Client: What surface of the target does this binder cover?

Consultant: It covers a patch of strands and loops, with several acidic side chains and some hydrophobic ones, on a cupin domain-containing protein from an unclassified Haladaptatus. All structures and outcomes here are a model's predictions, plausible but untested by experiment.

Client: Here is the target sequence: MTETPVPLVRRAADIEYEPVGAAEGMQKGVLLSEDQGAPHFAIRRFVLDPGASVPKHTNEVEHEQYVLAGEYTVGIGDEEYTVSAGDSLLIPAGVVHWYLNESDEEGSFLCAVPNGDNAIELVE

And here is the starting design, a 92-residue minibinder: QKILSEEEKEFYRLMIKFIEGDEKIKEKLKKAKGGKGRLTKEEKKFVKELLRIRKEHKDEFEYYGANNKKLLYKFRRAMMRLQLILDKDEKR

In silico complex, binder last:
């Protein structure tokens, strides 16, 4: 342990959202991460446009999610789940998952992931 | 005004054809949420061709679809469901 993180408040208007290249209609905003001095994990917010889709993929680390808005479908392993605001999800490391926003309304969720070598592996 | 290439026109034609087209594929898409039904050999070939065209023209699809977001959203939903149907069929 070499440094103590400096206290920080990031304003919502200052978060830069970028399209997720592997997805269609998904935007990603990194709220707090190592870049802001967070030592253990990152918190990201994802936005799913109406009709957004994310193909099957895996991650090297677990993802913990909390649905902020909307109603959409998440595939985890061999099961499909319809999730909505207030739901929590655990996507274990290495488990195939995908998203599909079949509604006409925007969806969004928070996602917490450990810091470190996080790789996205598309299943094709 | 923007003049569409022949490849762009073909891509939009296929998008429209899928959304308005083959009733057998539409029926299977409606069942996709339950993962039921098997594709015939011809249906599988058609679905694979659509998925190939979408993959090869992803940037064109997004670029031209921006002018008709309702159609773009329908196409995204349909293509993802078709991929899921194909995946289940090939696991057997």
């Amino acid at each position: 342990m070499t440094e103590t993180p400096v206290p920080l408040v990031r304003r919502a208007a200052d978060i830069e959202y970028e399209p997720v290249g592997a997805a269609e209609g998904m935007q990603k905003g990194v709220l707090l991460s190592e870049d802001q001095g967070a030592p253990h994990f990152a918190i990201r917010r994802f936005v799913l446009d109406p009709g957004a889709s994310v193909p099957k993929h895996t991650n090297e680390v677990e993802h913990e999610q909390y649905v902020l808005a909307g109603e959409y479908t998440v595939g985890i392993g061999d099961e499909e789940y319809t999730v909505s605001a207030g739901d929590s999800l655990l996507i274990p490391a290495g488990v195939v998952h995908w998203y599909l926003n079949e509604s006409d309304e925007e969806g969004s969720f928070l996602c917490a992931v450990p810091n470190g070598d996080n790789a996205i592996e598309l299943v094709e | 005004q923007k003049i569409l290439s022949e490849e762009e026109k073909e891509f939009y034609r296929l998008m429209i054809k899928f959304i308005e087209g083959d009733e057998k594929i539409k029926e299977k898409l409606k069942k996709a949420k339950g993962g039921k039904g098997r594709l015939t050999k011809e249906e599988k070939k058609f679905v694979k061709e659509l998925l190939r065209i979408r993959k090869e023209h992803k940037d064109e699809f997004e670029y031209y679809g921006a002018n008709n977001k309702k159609l773009l959203y329908k196409f995204r939903r349909a293509m993802m469901r078709l991929q899921l149907i194909l995946d289940k069929d090939e696991k057997r």

Does the replacement Arg76Glu make it a weaker binder?

Consultant: Yes, it is predicted to be weaker. Arg76, on the binder's third helix, rests against the target's Glu24 and Gly51. The variant cannot be placed reliably, but a negative charge here would plausibly repel Glu24. Arginine stays.

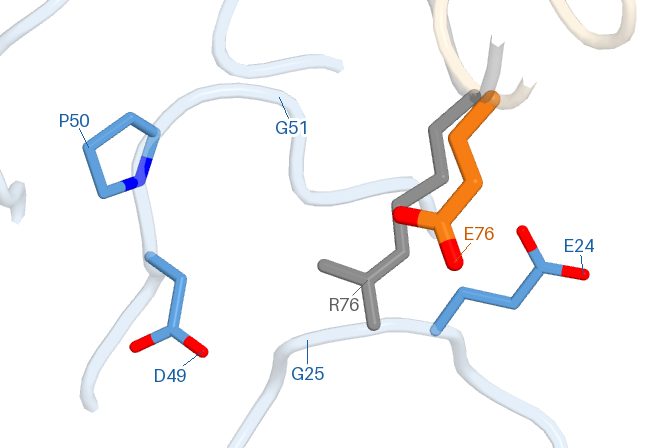
Arg76Glu overlaid on the earlier pose near target Glu24 and Gly51, with the old side chain gray, the new one orange and target residues blue. The close-ups each come from a single predicted structure, whose polar contacts are dashed; the text counts only contacts that most of the models share.

Client: Could Thr40Ser with Arg76Tyr weaken the interaction?

Consultant: Yes, the pair is expected to weaken it and is dropped. The binder's loop residue Thr40 has no lasting target contact, and the variant's placement is uncertain. Losing the positive charge near target Glu24 is the likelier cause, though this round cannot separate the replacements.

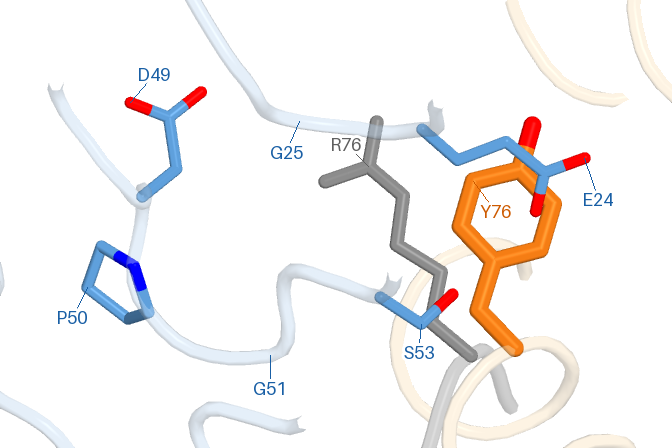
Arg76Tyr beside target Glu24, Gly51 and Ser53.

Client: I need something at least as good as the best design so far. Does Asp87Asn clear that bar?

Consultant: No, its predicted binding falls short. Asp87, on the binder's third helix, forms a salt bridge with target Lys56. Asparagine's contacts are unresolved, but it is similar in size and neutral, which suggests the charge matters. Aspartate remains.

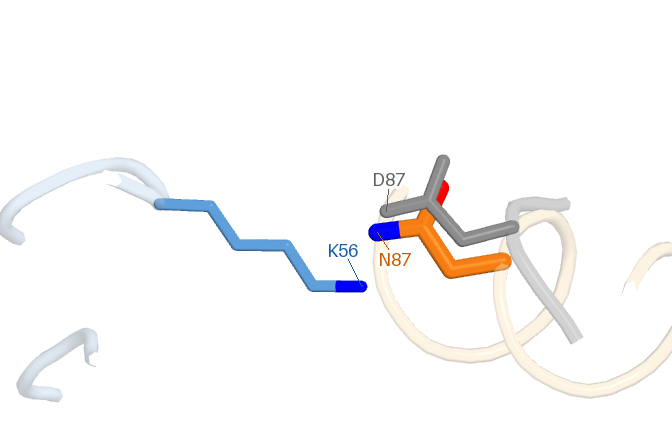
Asp87Asn overlaid on the earlier pose, next to target Lys56.

Client: Tell me whether Arg81Asp raises, lowers or preserves binding.

Consultant: It lowers modelled binding. Arg81, also on the third helix, pairs with the target's Glu80 and Glu102 and lies against its Leu100. No dependable arrangement emerges for the variant, but a short acid would probably lose that packing and repel both glutamates. Arg81 is retained.

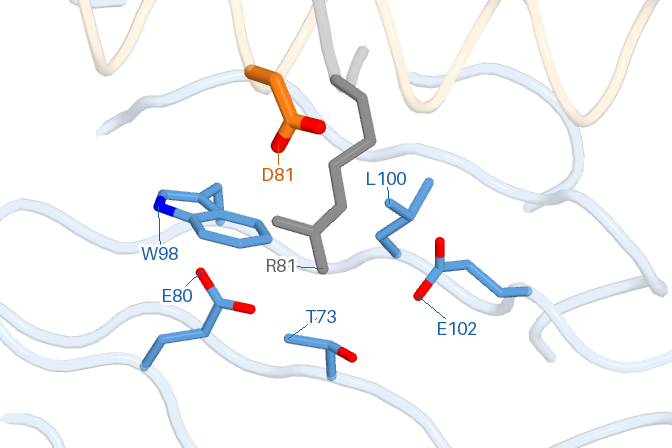
Arg81Asp with target Glu80, Leu100 and Glu102.

Client: Is Lys91Phe tolerated without loss of affinity?

Consultant: No, predicted affinity drops. Lys91, in the binder's tail, makes a salt bridge with target Asp78. Where phenylalanine would sit is unclear, but its uncharged ring cannot replace that pairing. The starting design stands.

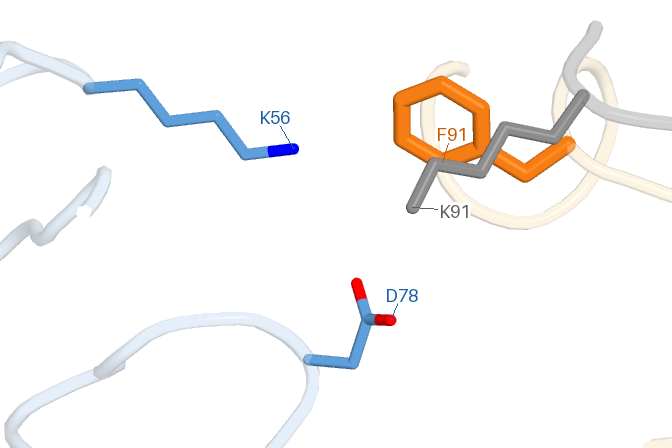
Lys91Phe overlaid on the earlier pose, near target Lys56 and Asp78.

Client: Say we put Met80His into the binder. Gain, loss or no real change?

Consultant: A predicted gain. Met80, on the third helix, lies across the target's Ser53, Pro55, Trp98 and Leu100. Histidine gives up Pro55, keeps the others and adds a hydrogen bond to Ser53, while binder Arg54 stops packing against target Glu24. A compact polar ring seems to suit a site where a hydroxyl borders hydrophobic side chains. This becomes the best design so far.

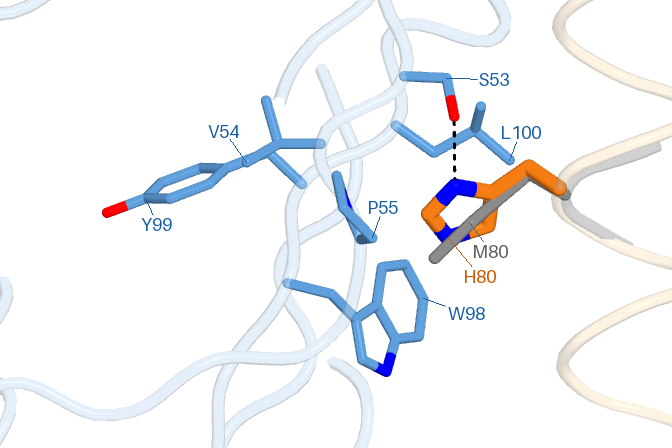
Met80His among target Ser53, Pro55, Trp98 and Leu100.

Client: Does adding Gly37Ala and Lys58Arg make that a weaker binder?

Consultant: No, a stronger one in the model, and both are carried forward. Binder position 37, in a loop, has no stable target contact either way. On the second helix, Lys58 hydrogen bonds to the backbone of target Gly21 and Ala23 and leans on Glu24. Arginine keeps all that and adds a salt bridge to Glu24, which binder Glu62 now also touches. The bridge may explain the gain, but neither replacement is tried alone.

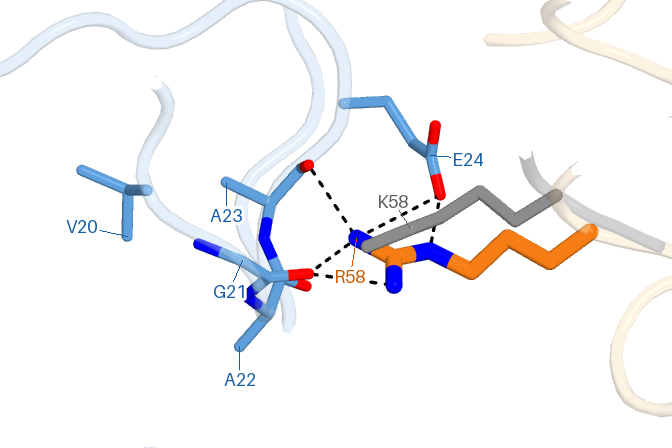
Lys58Arg beside target Gly21, Ala23 and Glu24.

Client: Could Tyr73Phe weaken the interaction?

Consultant: Yes, it is expected to. Tyr73, on the binder's third helix, contacts the target's Pro50 and Gly51, whereas phenylalanine meets only Gly51. Removing the hydroxyl may cost useful contact with the proline. The replacement is set aside.

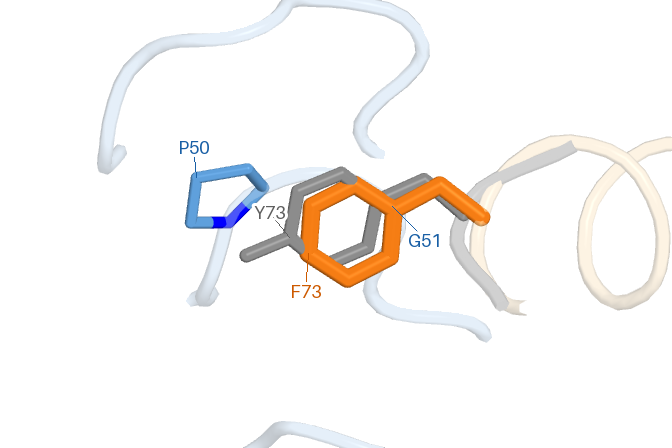
Tyr73Phe with target Pro50 and Gly51.

Client: Does Tyr73Trp with His80Tyr at least match the best design so far?

Consultant: No, it is predicted to fall far short and is discarded. Both rings grow, one by target Pro50 and Gly51, the other where histidine hydrogen bonds to target Ser53. Crowding is possible, but the new contacts are uncertain and neither replacement can be singled out.

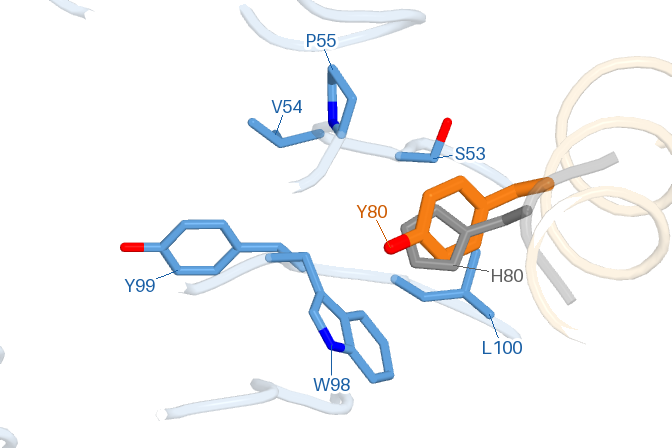
His80Tyr near target Ser53, Trp98 and Leu100.

Client: Do Arg54His and Met79Arg together raise, lower or preserve binding?

Consultant: They raise predicted binding, and both are kept. On the binder's second helix, Arg54 has packing and a salt bridge with target Glu24, which histidine only grazes. On the third, Met79 brushes target Glu24 and Ser53, and arginine just skims Ser53. These contacts do not explain the gain.

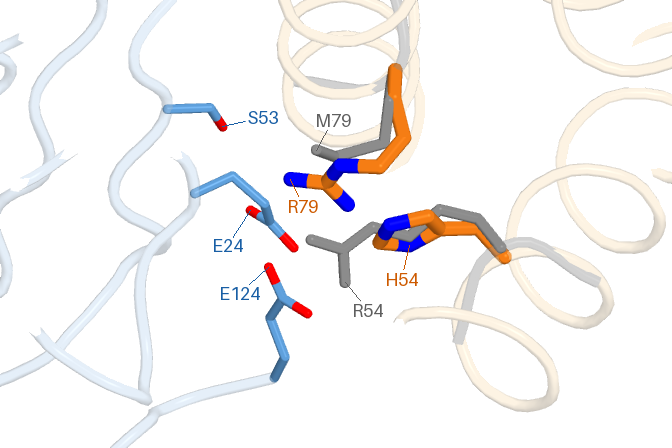
Met79Arg and Arg54His with target Glu24, Ser53 and Glu124.

Client: Are Arg77Tyr and Asp87Gln tolerated together without loss of affinity?

Consultant: No, computed affinity falls sharply. Arg77, on the third helix, lies against target Gly51 and Glu102, hydrogen bonds to the Ser103 backbone and pairs with Asp104. Tyrosine merely rests on Leu100 and Glu102. Binder Gln87 trades the salt bridge with target Lys56 for packing against Lys56 and Glu124 and hydrogen bonds to the Val123 and Glu124 backbone.

Elsewhere, binder Arg81 loses target Leu100, and binder Lys91 leaves target Asp78 and sits near the like-charged Lys56. The new contacts apparently cannot make up for the lost charge pairs, so neither replacement is kept.

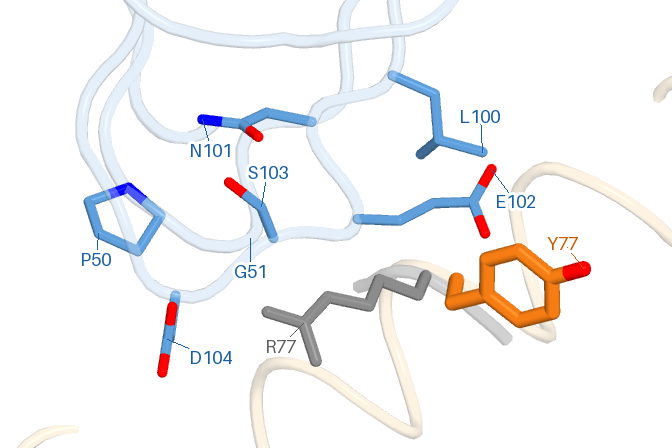
Arg77Tyr with target Gly51, Leu100, Glu102, Ser103 and Asp104.

Client: Suppose we introduce Leu84Val. Gain, loss or no real change?

Consultant: A large predicted loss. Leu84, on the binder's third helix, sits against target Trp98. The model finds no clear placement for the variant. Valine is shorter and less suited to helices, so it may miss the ring or unsettle the helix. Leucine stays.

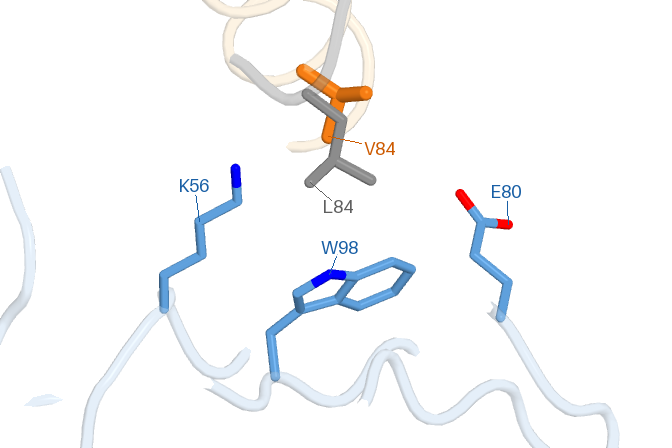
Leu84Val near target Lys56, Glu80 and Trp98.

Client: Does Arg79Glu make the binder weaker?

Consultant: Yes, much weaker by prediction. Binder Arg79 only brushes target Ser53, and glutamate's contacts are unresolved, so direct contacts explain little. With target Glu24 and Glu124 nearby, repulsion is a reasonable guess. Arginine is retained.

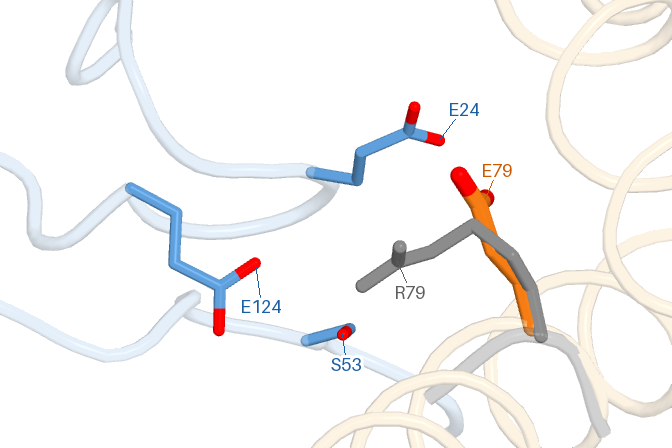
Arg79Glu with target Glu24, Ser53 and Glu124.

Client: Could Arg77Glu with Arg81Trp weaken the interaction?

Consultant: Yes, it is expected to weaken it greatly, and the pair is dropped. These binder arginines supply the salt bridges to target Asp104, Glu80 and Glu102. The variant has no trustworthy arrangement, but an acid and a bulky neutral ring seem poor partners for that acidic patch. Their separate shares are unknown.

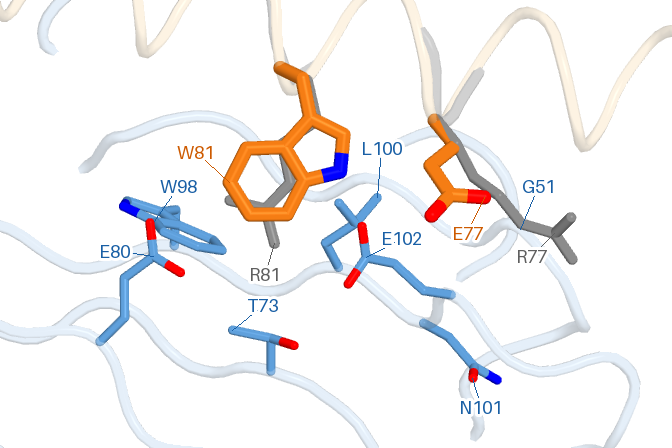
Arg81Trp and Arg77Glu overlaid on the earlier pose, near target Glu80, Leu100 and Glu102.

Client: My bar is still the best design so far. Does His80Phe clear it?

Consultant: No, modelled binding falls far short. Phenylalanine keeps the packing against target Ser53, Trp98 and Leu100 and adds Val54 and Pro55, but cannot hydrogen bond to Ser53. Binder Arg58 also loses a hydrogen bond to the target's Ala22 backbone, while binder Glu62 and Tyr73 lose packing with target Glu24 and Gly51, respectively. Histidine stays, its small polar ring seemingly worth more than wider hydrophobic contact.

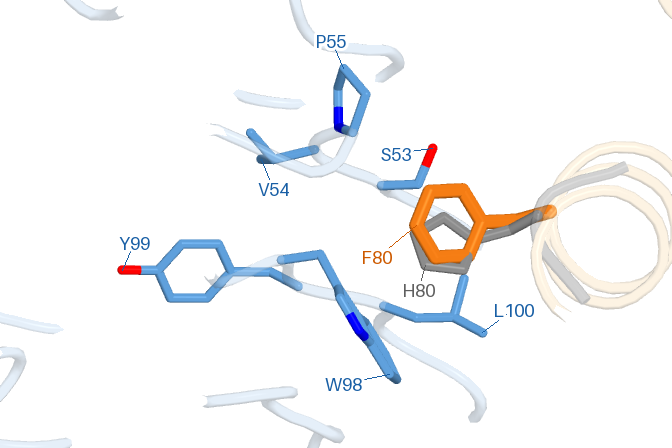
His80Phe among target Ser53, Val54, Pro55, Trp98 and Leu100.

Client: Would Arg76Asn with Leu84Phe raise, lower or preserve binding?

Consultant: It lowers predicted binding steeply, so neither is adopted. The new contacts cannot be assigned. Asparagine may be too short to reach target Glu24 and Gly51 as arginine does, and phenylalanine may fit target Trp98 less well than leucine. Either or both could be responsible.

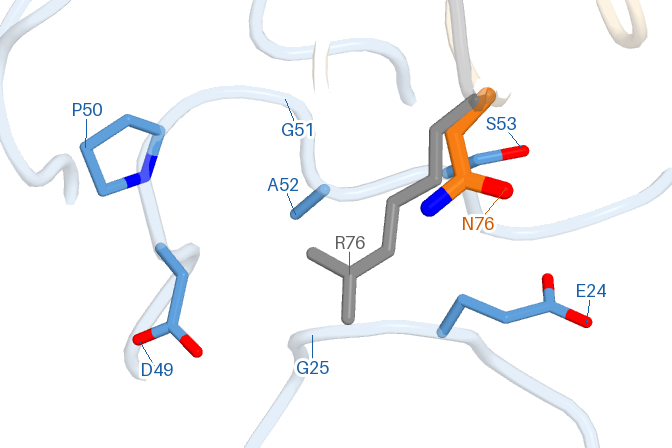
Arg76Asn overlaid on the earlier pose, near target Glu24 and Gly51.

Client: Is Tyr73Ala tolerated without loss of affinity?

Consultant: Yes, and predicted affinity even improves, so it is kept. Alanine still touches target Pro50 but not Gly51, and binder Arg58 loses its hydrogen bond to the target's Ala22 backbone. Since phenylalanine loses Pro50 and fares worse, the proline may be the more useful contact, though that does not explain why alanine beats tyrosine.

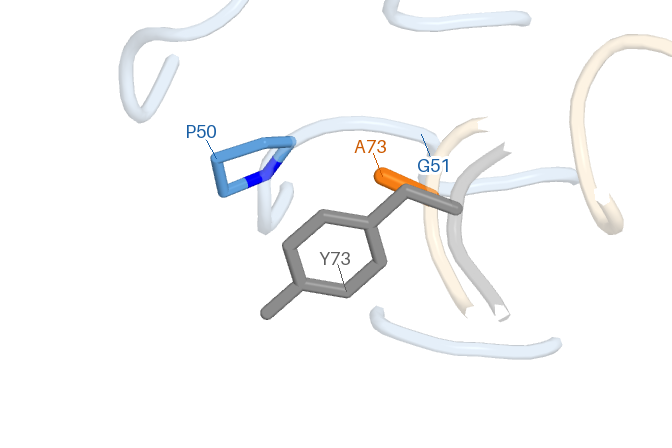
Tyr73Ala with target Pro50 and Gly51.

Client: Which design comes out best overall?

Consultant: The one combining Gly37Ala, Arg54His, Lys58Arg, Tyr73Ala, Met79Arg and Met80His. It is predicted to bind far better than the start, and its interface is modelled with confidence.

Its sequence is: QKILSEEEKEFYRLMIKFIEGDEKIKEKLKKAKGGKARLTKEEKKFVKELLRIHKEHRDEFEYYGANNKKLLAKFRRARHRLQLILDKDEKR

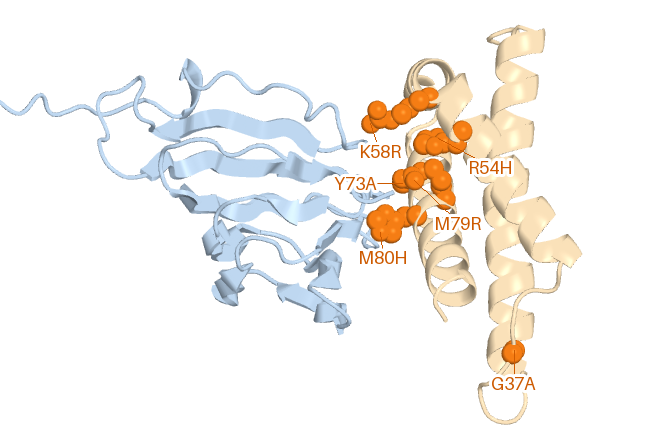
The whole final complex, with the target pale blue, the binder pale orange and side chains that differ from the start as orange spheres.

Client: So what does this target want from a binder?

Consultant: The predictions favor a third helix that complements the target's charges. Binder Arg77 pairs with target Asp104, Arg81 with Glu80 and Glu102, Asp87 with Lys56, and Lys91, just beyond the helix, with Asp78.

Basic and polar side chains also gather around target Glu24. In the final model, binder Arg58 and Arg79 form salt bridges with it, His54 hydrogen bonds to it and Arg76 lies against it, although the replacements at 54, 58 and 79 earn their places only in paired rounds.

By target Trp98, the predictions prefer leucine at binder position 84 and histidine at 80, where it can hydrogen bond to target Ser53. Alanine suffices at 73, against target Pro50. They argue against acids at binder positions 76, 79 and 81, removing the charge at 87 or 91, valine at 84 and phenylalanine at 80, and probably against giving up Arg77.